Engineer: The target is a STAS domain-containing protein: MTVKFEKEPHARHTMIRVSGRLRSKHLDELKVQLAEAQPRIVLDLNGVTLVDIEIVRFLNDCEDAGVELLNCRPYIREWMIRENEREE

The starting antibody Fv, numbered sequentially along its heavy (HC) and light (LC) chains, is: VH: EVQLVQSGAEVKKPGSSVKVSCKASGGNLSLSAISWVRQAPGQGLEWMGAIVLFLDKANYAQKFQGRVTITADESTSTAYMELSSLRSEDTAVYYCARGNYGAPYFKYWGQGTLVTVSS VL: NFMLTQPHSVSESPGKTVTISCTRSSGSIKDYFVQWYQQRPGSAPTTVIYEDSKRASGVPDRFSGSIDSSSNSASLTISGLKTEDEADYYCQSYTDDKTILIFGGGTKLTVL

In silico complex, binder last:
């Protein structure tokens, strides 16, 4: 399965657009994309159709670290909320 | 309450190395960016580098590239800065400072660690 | 290669207003966030202003930050000066490659 990362620099933020089925095997590459970006960072998840539990946990970590998540599909957002409540 | 506590003052000889620790409490440390900033006596603040813990990624100011190594141990919530090939001009107070990875400023500062380099 | 130039010192009487400038030598000041830090003698710095004009928690509203694109500078303004405001003040911003932070040279504020 192919996942695509597209980086768009802007004046005061970096947009990272993600598309495809984002799974734990893509986590290392996602971390590289984030490490090469400048604060403030925005992840646009509009093209992400499928995730697994490890990605859900990582997205929660990103948001807690101040990364903005845009266009996260409702089922992914709902899963993120439930996973955060479990960790409490 | 977030708190950063640094290791104690050190006196070093030229040519040696120093490793300063910065233990964090409170909050999720894995989401932090820990920076190291030094201040020579009577001088201003100088950024040395930073580590982003959950990415296990460190970046360094060009001036210190090759002499500084910044690491972290998530299990003990501790960041480290090691400066090698010490010279007298490295005499300074070394601060750690913390912000979230996506936030652009240092919200929390350690108390500082005096490193004196003398023969 | 970027510098943030601050006046070496400023002084003013209690109750008055002071402005500390921070001029960026290359690149546009408006394209990179500016932070301001306060450092009292013998203490670690603390944040007073972040993201150009936002006050950090617990910072009184007499502290304000602003950006002037025409002079390529940022300013920290302290109104109603108090003796406890006597400190060194540093501005901070970013280089074009964005992983590197630059501090200004610092300004010593004396309240007479």
């Amino acid at each position: 399965m192919t996942v695509k990362f597209e980086k768009e620099p802007h004046a005061r933020h970096t947009m990272i657009r993600v598309s495809g089925r984002l799974r734990s095997k893509h986590l290392d590459e996602l971390k590289v994309q984030l490490a090469e970006a400048q604060p403030r960072i925005v992840l646009d998840l509009n093209g992400v159709t499928l995730v697994d539990i490890e990605i859900v946990r990582f997205l929660n970590d990103c948001e807690d670290a101040g990364v903005e998540l845009l266009n996260c599909r409702p089922y992914i957002r709902e899963w993120m909320i439930r996973e955060n409540e479990r960790e409490e | 309450e977030v708190q950063l506590v640094q290791s104690g003052a050190e006196v070093k000889k030229p040519g040696s190395s120093v490793k300063v620790s910065c233990k964090a409490s409170g909050g999720n440390l894995s989401l932090s960016a820990i920076s190291w900033v030094r201040q020579a006596p009577g001088q201003g603040l100088e950024w040395m580098g930073a580590i982003v813990l959950f990415l296990d990624k460190a970046n360094y100011a060009q001036k210190f590239q090759g002499r500084v190594t910044i690491t972290a141990d998530e299990s003990t919530s501790t960041a480290y800065m090691e400066l090698s090939s010490l010279r007298s001009e490295d005499t300074a107070v070394y601060y750690c400072a913390r912000g979230n990875y996506g936030a652009p400023y240092f919200k929390y500062w350690g108390q500082g660690t005096l490193v004196t380099v003398s023969s | 290669n970027f510098m943030l130039t601050q006046p070496h010192s400023v002084s003013e009487s209690p109750g008055k207003t002071v402005t500390i400038s921070c001029t960026r030598s290359s690149g546009s000041i408006k394209d990179y966030f500016v932070q301001w830090y306060q450092q009292r003698p013998g203490s670690a710095p603390t944040t007073v202003i972040y993201e150009d004009s936002k006050r950090a928690s617990g910072v009184p509203d007499r502290f304000s930050g602003s950006i002037d694109s025409s002079s390529n500078s940022a300013s920290l303004t302290i109104s109603g000066l108090k003796t406890e405001d006597e400190a060194d003040y540093y501005c901070q911003s970013y280089t074009d490659d964005k992983t590197i932070l630059i501090f200004g040279g610092g300004t010593k504020l004396t309240v007479l």

Analyst: Every structure and binding outcome here is computed rather than measured.

Engineer: How is binding affected by HC F54W?

Analyst: Hardly at all, by prediction. The phenylalanine touches target F58, and tryptophan also reaches target K31, L34 and C62. That wider contact brings no clear benefit, so the starting design stays.

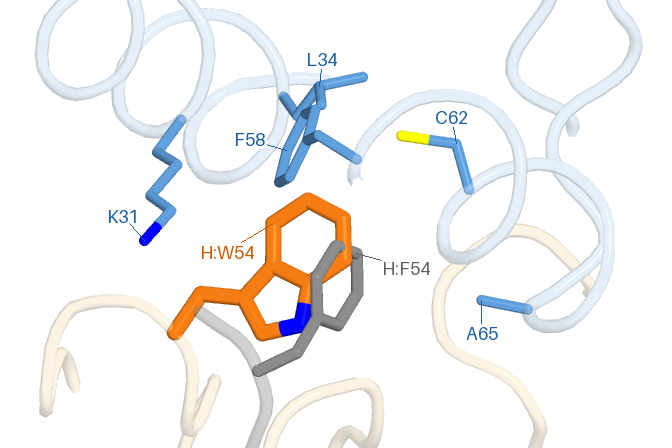
HC F54W, with the old side chain gray, the new one orange, and target K31, L34, F58 and C62 blue. The close-ups each come from a single predicted structure, whose polar contacts are dashed; the description keeps to bonds found in a majority of the models.

Engineer: What does HC A103L do to the strength of the complex?

Analyst: It is predicted to strengthen it, making this the best design so far. Alanine grazes target A65, whereas leucine brushes target P39, R40 and G66. LC F33 also settles against target R40, so engaging that arginine may be what helps.

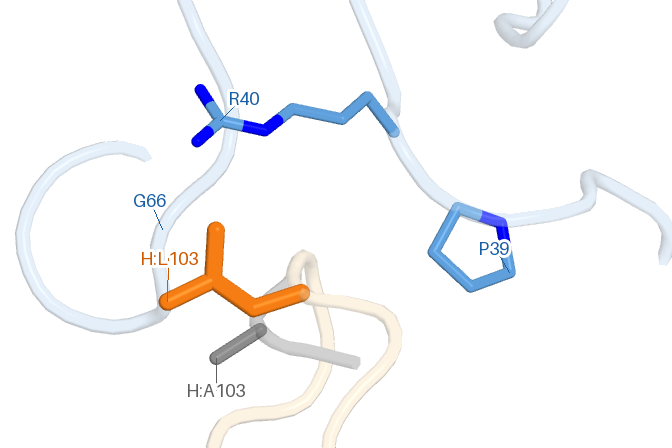
HC A103L beside target P39, R40 and G66.

Engineer: Would skipping HC F54I mean missing a better binder?

Analyst: No, predicted binding declines. The ring now rests on target F58, D61, C62 and A65, while isoleucine reaches only target K31, in a shifted pose. Since tryptophan is tolerated, a broad aromatic face probably matters.

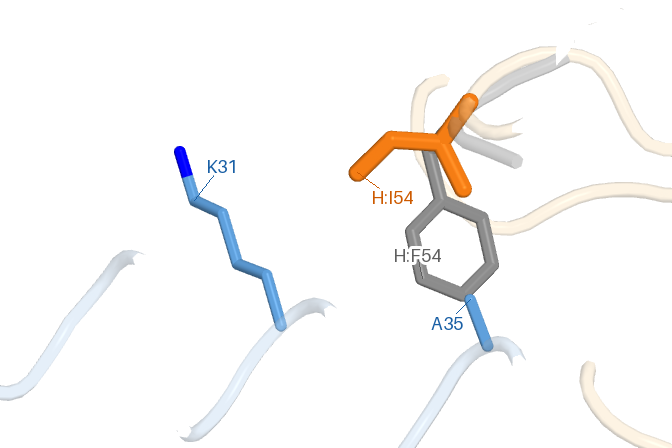
HC F54I near target K31 and A35, with the old binder laid onto the new pose.

Engineer: How would you characterise the impact of HC L55V+L103D on the bound state?

Analyst: The modelled bound state is stabilised, and both mutations carry forward. Valine keeps leucine's contacts with target K31 and A35 but gives up L34 and F58. Aspartate replaces light contacts with a salt bridge to target R40, and HC N28 and S30 gain hydrogen bonds to target D61. The charge pairing plausibly helps, but neither mutation can be credited alone.

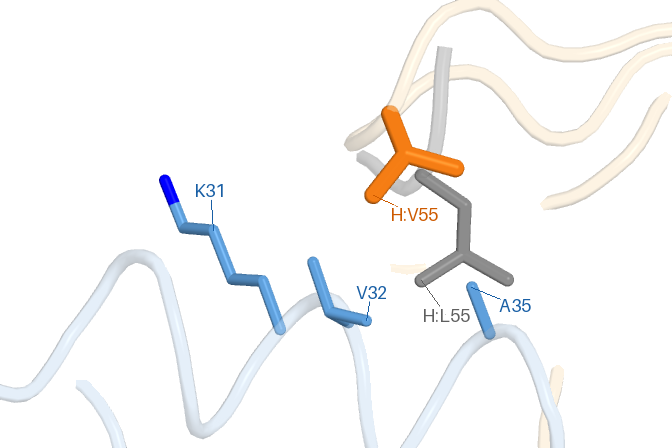
HC L55V near target K31, V32 and A35, with the old binder laid onto the new pose.

Engineer: Does LC K98L make this a better or a worse binder?

Analyst: A worse one, by prediction. Both side chains lie against target Q38, but only lysine hydrogen-bonds to the backbone of target H10 and A11. That loop seems to favor a donor, which leucine's side chain lacks.

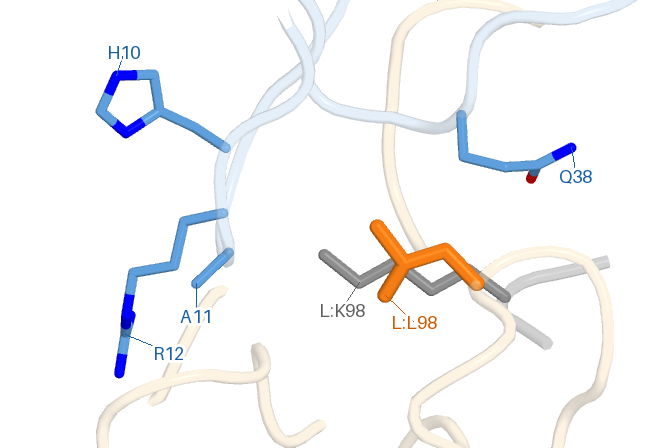
LC K98L beside target H10, A11, R12 and Q38.

Engineer: How is binding affected by LC K30W?

Analyst: Negatively, in the predictions. Either residue hydrogen-bonds to target R12 through its own backbone, so the contacts don't explain the decline.

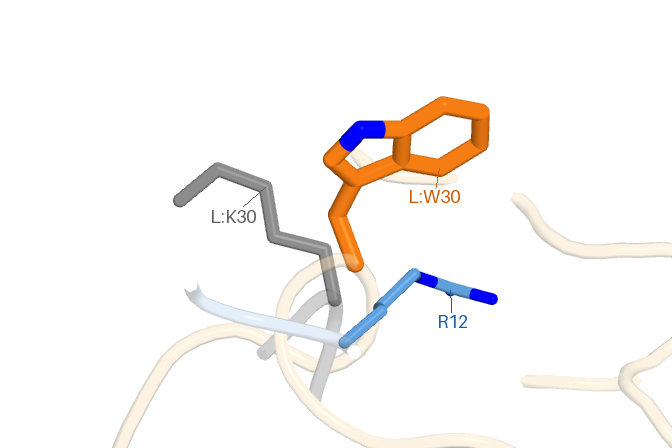
LC K30W beside target R12.

Engineer: What does HC N100H do to the strength of the complex?

Analyst: It is predicted to weaken it greatly. Histidine keeps asparagine's contact with target A65 and adds a hydrogen bond to the backbone of target D64, but HC F54 loses target L34 and A35. Accommodating the larger side chain may disturb packing elsewhere.

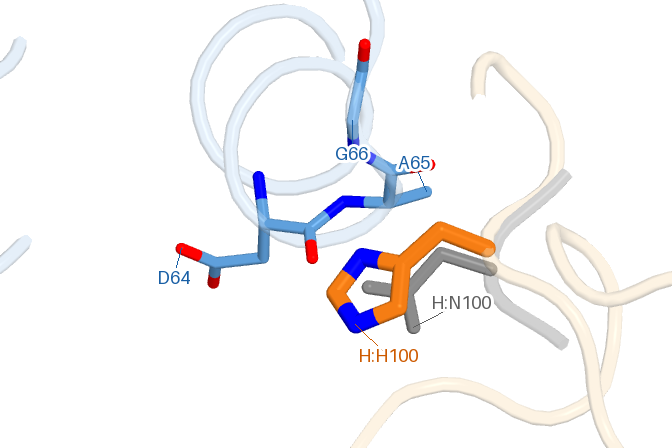
HC N100H beside target D64, A65 and G66.

Engineer: Would leaving out HC N100E+Y101F mean missing a better binder?

Analyst: No, expected binding falls sharply. Glutamate still touches target A65, and phenylalanine retains the packing against target L34, A35 and I41. However, tyrosine's hydrogen bonds to the target backbone at L34, A35 and A37 disappear, as does its backbone bond to target A65. The missing hydroxyl is a plausible cause, though the glutamate may also contribute.

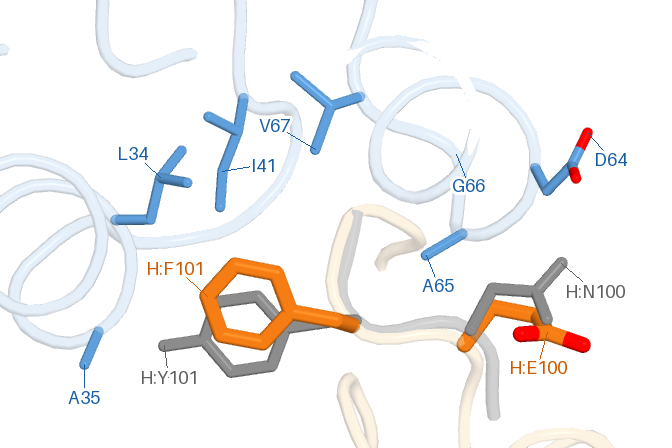
HC N100E+Y101F among target L34, A35, I41 and A65.

Engineer: How does HC F54I affect the bound state in the best design so far?

Analyst: The modelled state is strongly destabilised. Here the ring lies on target K31, L34 and A35. Isoleucine instead meets target F58, D61 and C62, while HC N28 and S30 lose their bonds to target D61. This again suggests an aromatic preference.

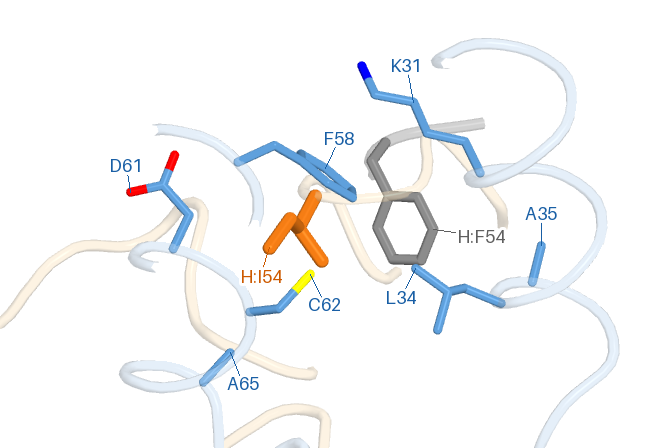
HC F54I among target K31, L34, A35, F58, D61 and C62.

Engineer: Does HC V55I give a better or a worse binder?

Analyst: A far worse one, as computed. Both residues contact target K31 and A35, but HC S30 loses its bond to target D61 and HC F54 leaves target L34. The extra carbon may fit poorly against this helix and displace its neighbours.

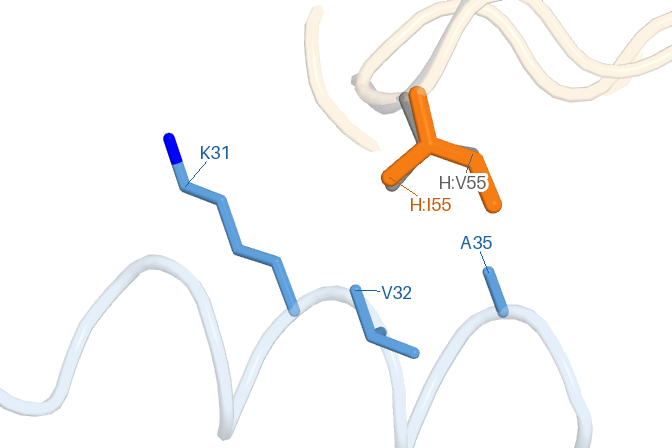
HC V55I beside target K31, V32 and A35.

Engineer: How is binding affected by HC L31S?

Analyst: Very negatively, by prediction. Leucine covers target F58, D61, C62 and A65, while serine reaches only A65. HC F54 moves onto the vacated patch, and the HC N28 and S30 bonds to target D61 vanish. This helical surface appears to need hydrophobic bulk.

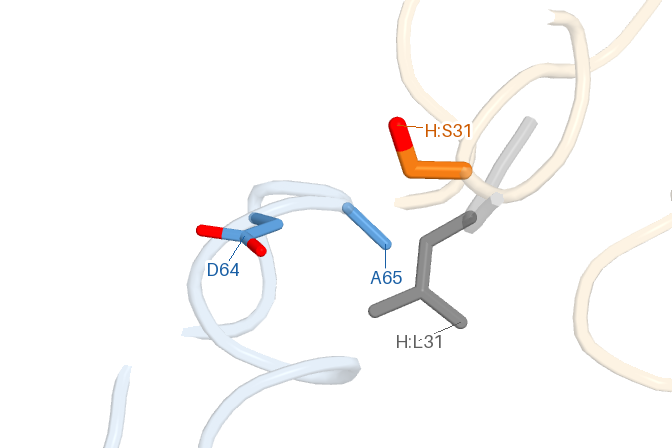
HC L31S near target D64 and A65, with the old binder laid onto the new pose.

Engineer: What does HC N100D do to the strength of the complex?

Analyst: It greatly weakens the modelled complex. Both residues rest on target A65, so the contacts offer no explanation. One possibility is that a negative charge sits poorly near target D64.

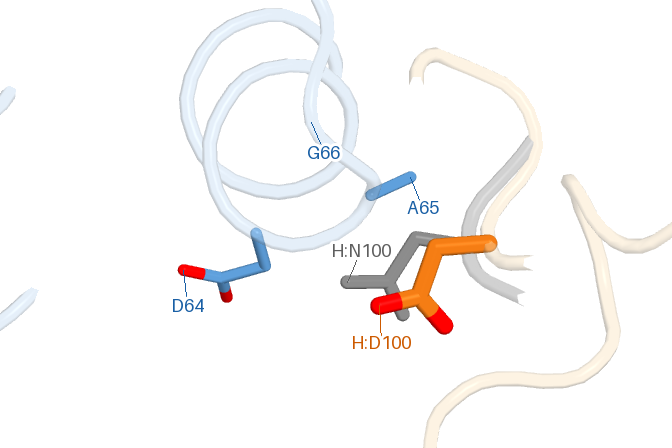
HC N100D beside target D64, A65 and G66.

Engineer: Would omitting HC P104V + LC K30V mean missing a better binder?

Analyst: No, this variant is predicted to bind less well. HC 104 still touches target P39, and LC 30 keeps its backbone bond to target R12. Elsewhere, HC N28 and S30 release target D61, and HC L31 loses target F58. Either mutation could be responsible.

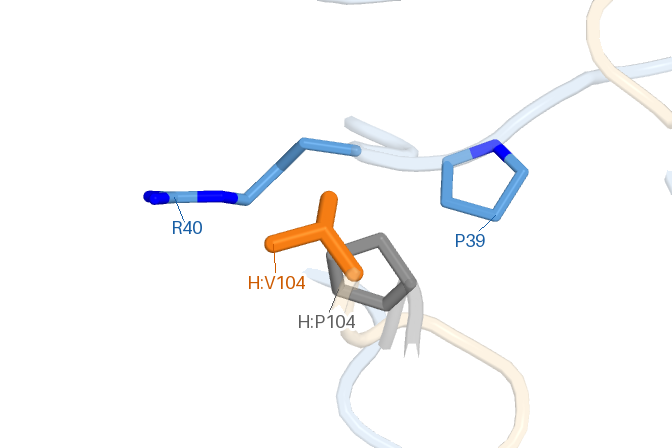
HC P104V beside target P39 and R40.

Engineer: How would you characterise the impact of LC D31Y on the bound state?

Analyst: It is destabilised in the predictions. Aspartate skims target A11 and R12, and tyrosine skims only R12, while HC V52 gains contact with target A35. These small changes leave the decline unexplained.

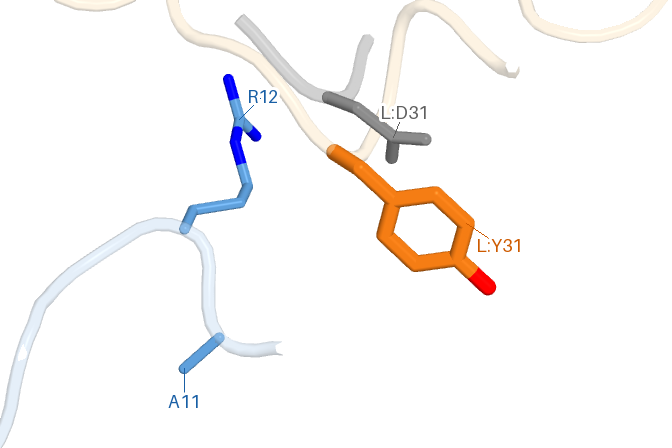
LC D31Y beside target A11 and R12.

Engineer: Does HC G99R make a better or a worse binder?

Analyst: A better one, by prediction, and it carries forward. Glycine has no consistent target contact, and arginine only grazes target P39. HC S30 loses its bond to target D61, as does HC Y101 to target L34, so the contacts don't account for the gain.

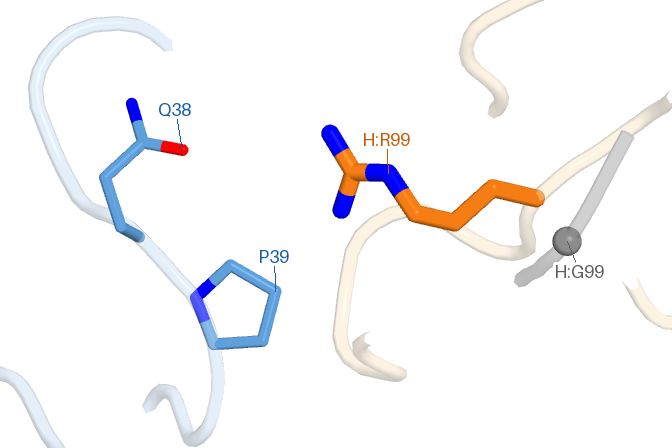
HC G99R beside target Q38 and P39.

Engineer: How is binding affected by HC N100G+D103P?

Analyst: Very negatively, as computed. The original residues supply packing on target A65 and the salt bridge to target R40, but the variant cannot be placed reliably, so its contacts are unknown. Glycine loosens a backbone and proline restricts it, which might reshape CDR-H3.

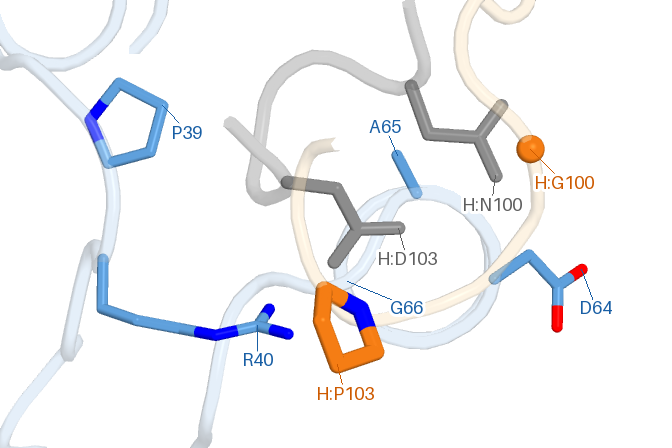
HC N100G+D103P laid onto the earlier design's pose, near target P39, R40, D64 and A65.

Engineer: What does HC D103W do to the strength of the complex?

Analyst: It is predicted to strengthen it, and the mutation is kept. Tryptophan trades the salt bridge for packing against target R40 and G66, and HC S30 regains its bond to target D61. Aromatic rings can lie favorably against arginine, so substantial contact with target R40 may matter more than an opposite charge.

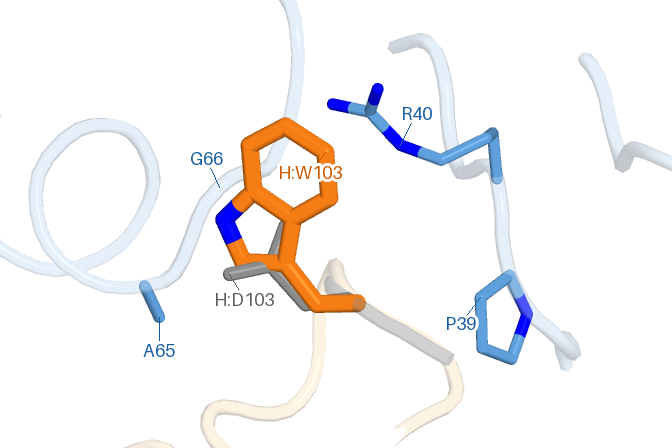
HC D103W beside target P39, R40, A65 and G66.

Engineer: Would skipping HC Y101R mean missing a better binder?

Analyst: No, predicted binding drops steeply. Arginine keeps tyrosine's bonds to the target backbone at A35 and A37 and adds one at L34, but loses the packing on target I41. HC F54 also leaves target L34 and A35. Hydrogen bonds alone apparently cannot replace the ring.

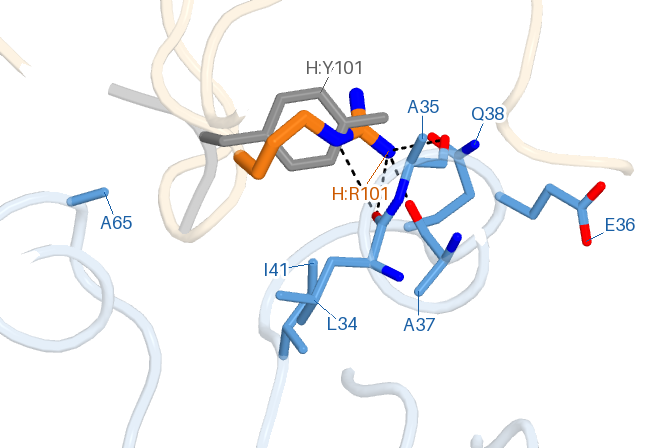
HC Y101R among target L34, A35, A37 and I41.

Engineer: Which design is best overall?

Analyst: The one carrying HC L55V+G99R+A103W, predicted to bind far better than the start, with a confidently modelled interface: VH: EVQLVQSGAEVKKPGSSVKVSCKASGGNLSLSAISWVRQAPGQGLEWMGAIVLFVDKANYAQKFQGRVTITADESTSTAYMELSSLRSEDTAVYYCARRNYGWPYFKYWGQGTLVTVSS VL: NFMLTQPHSVSESPGKTVTISCTRSSGSIKDYFVQWYQQRPGSAPTTVIYEDSKRASGVPDRFSGSIDSSSNSASLTISGLKTEDEADYYCQSYTDDKTILIFGGGTKLTVL

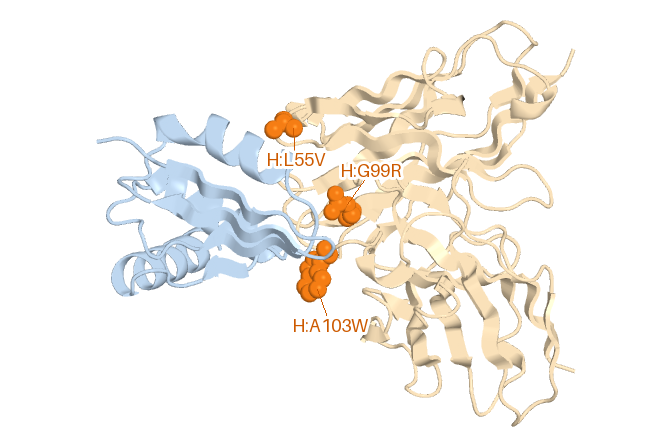
The whole final complex, with the target pale blue, the binder pale orange and side chains that differ from the start as orange spheres.

Engineer: What does this target want from a binder?

Analyst: The predictions favor hydrophobic cover on its helices: leucine at HC 31 against target F58 and C62, an aromatic ring at HC 54, and valine over isoleucine at HC 55. Alongside these, HC N28 and S30 hydrogen-bond to target D61.

In CDR-H3, they favor arginine at HC 99, small neutral asparagine at HC 100, tyrosine at HC 101 for both packing and hydrogen bonding, and tryptophan at HC 103 against target R40. The light chain holds polar sites, with LC K98 bonding to the backbone of target H10 and A11, and LC E51 and D52 pairing with target R40 and R12 respectively.

They disfavor isoleucine at HC 54, serine at HC 31, an acid or histidine at HC 100, arginine at HC 101, and the hydrophobic replacements tried at LC 30, 31 and 98.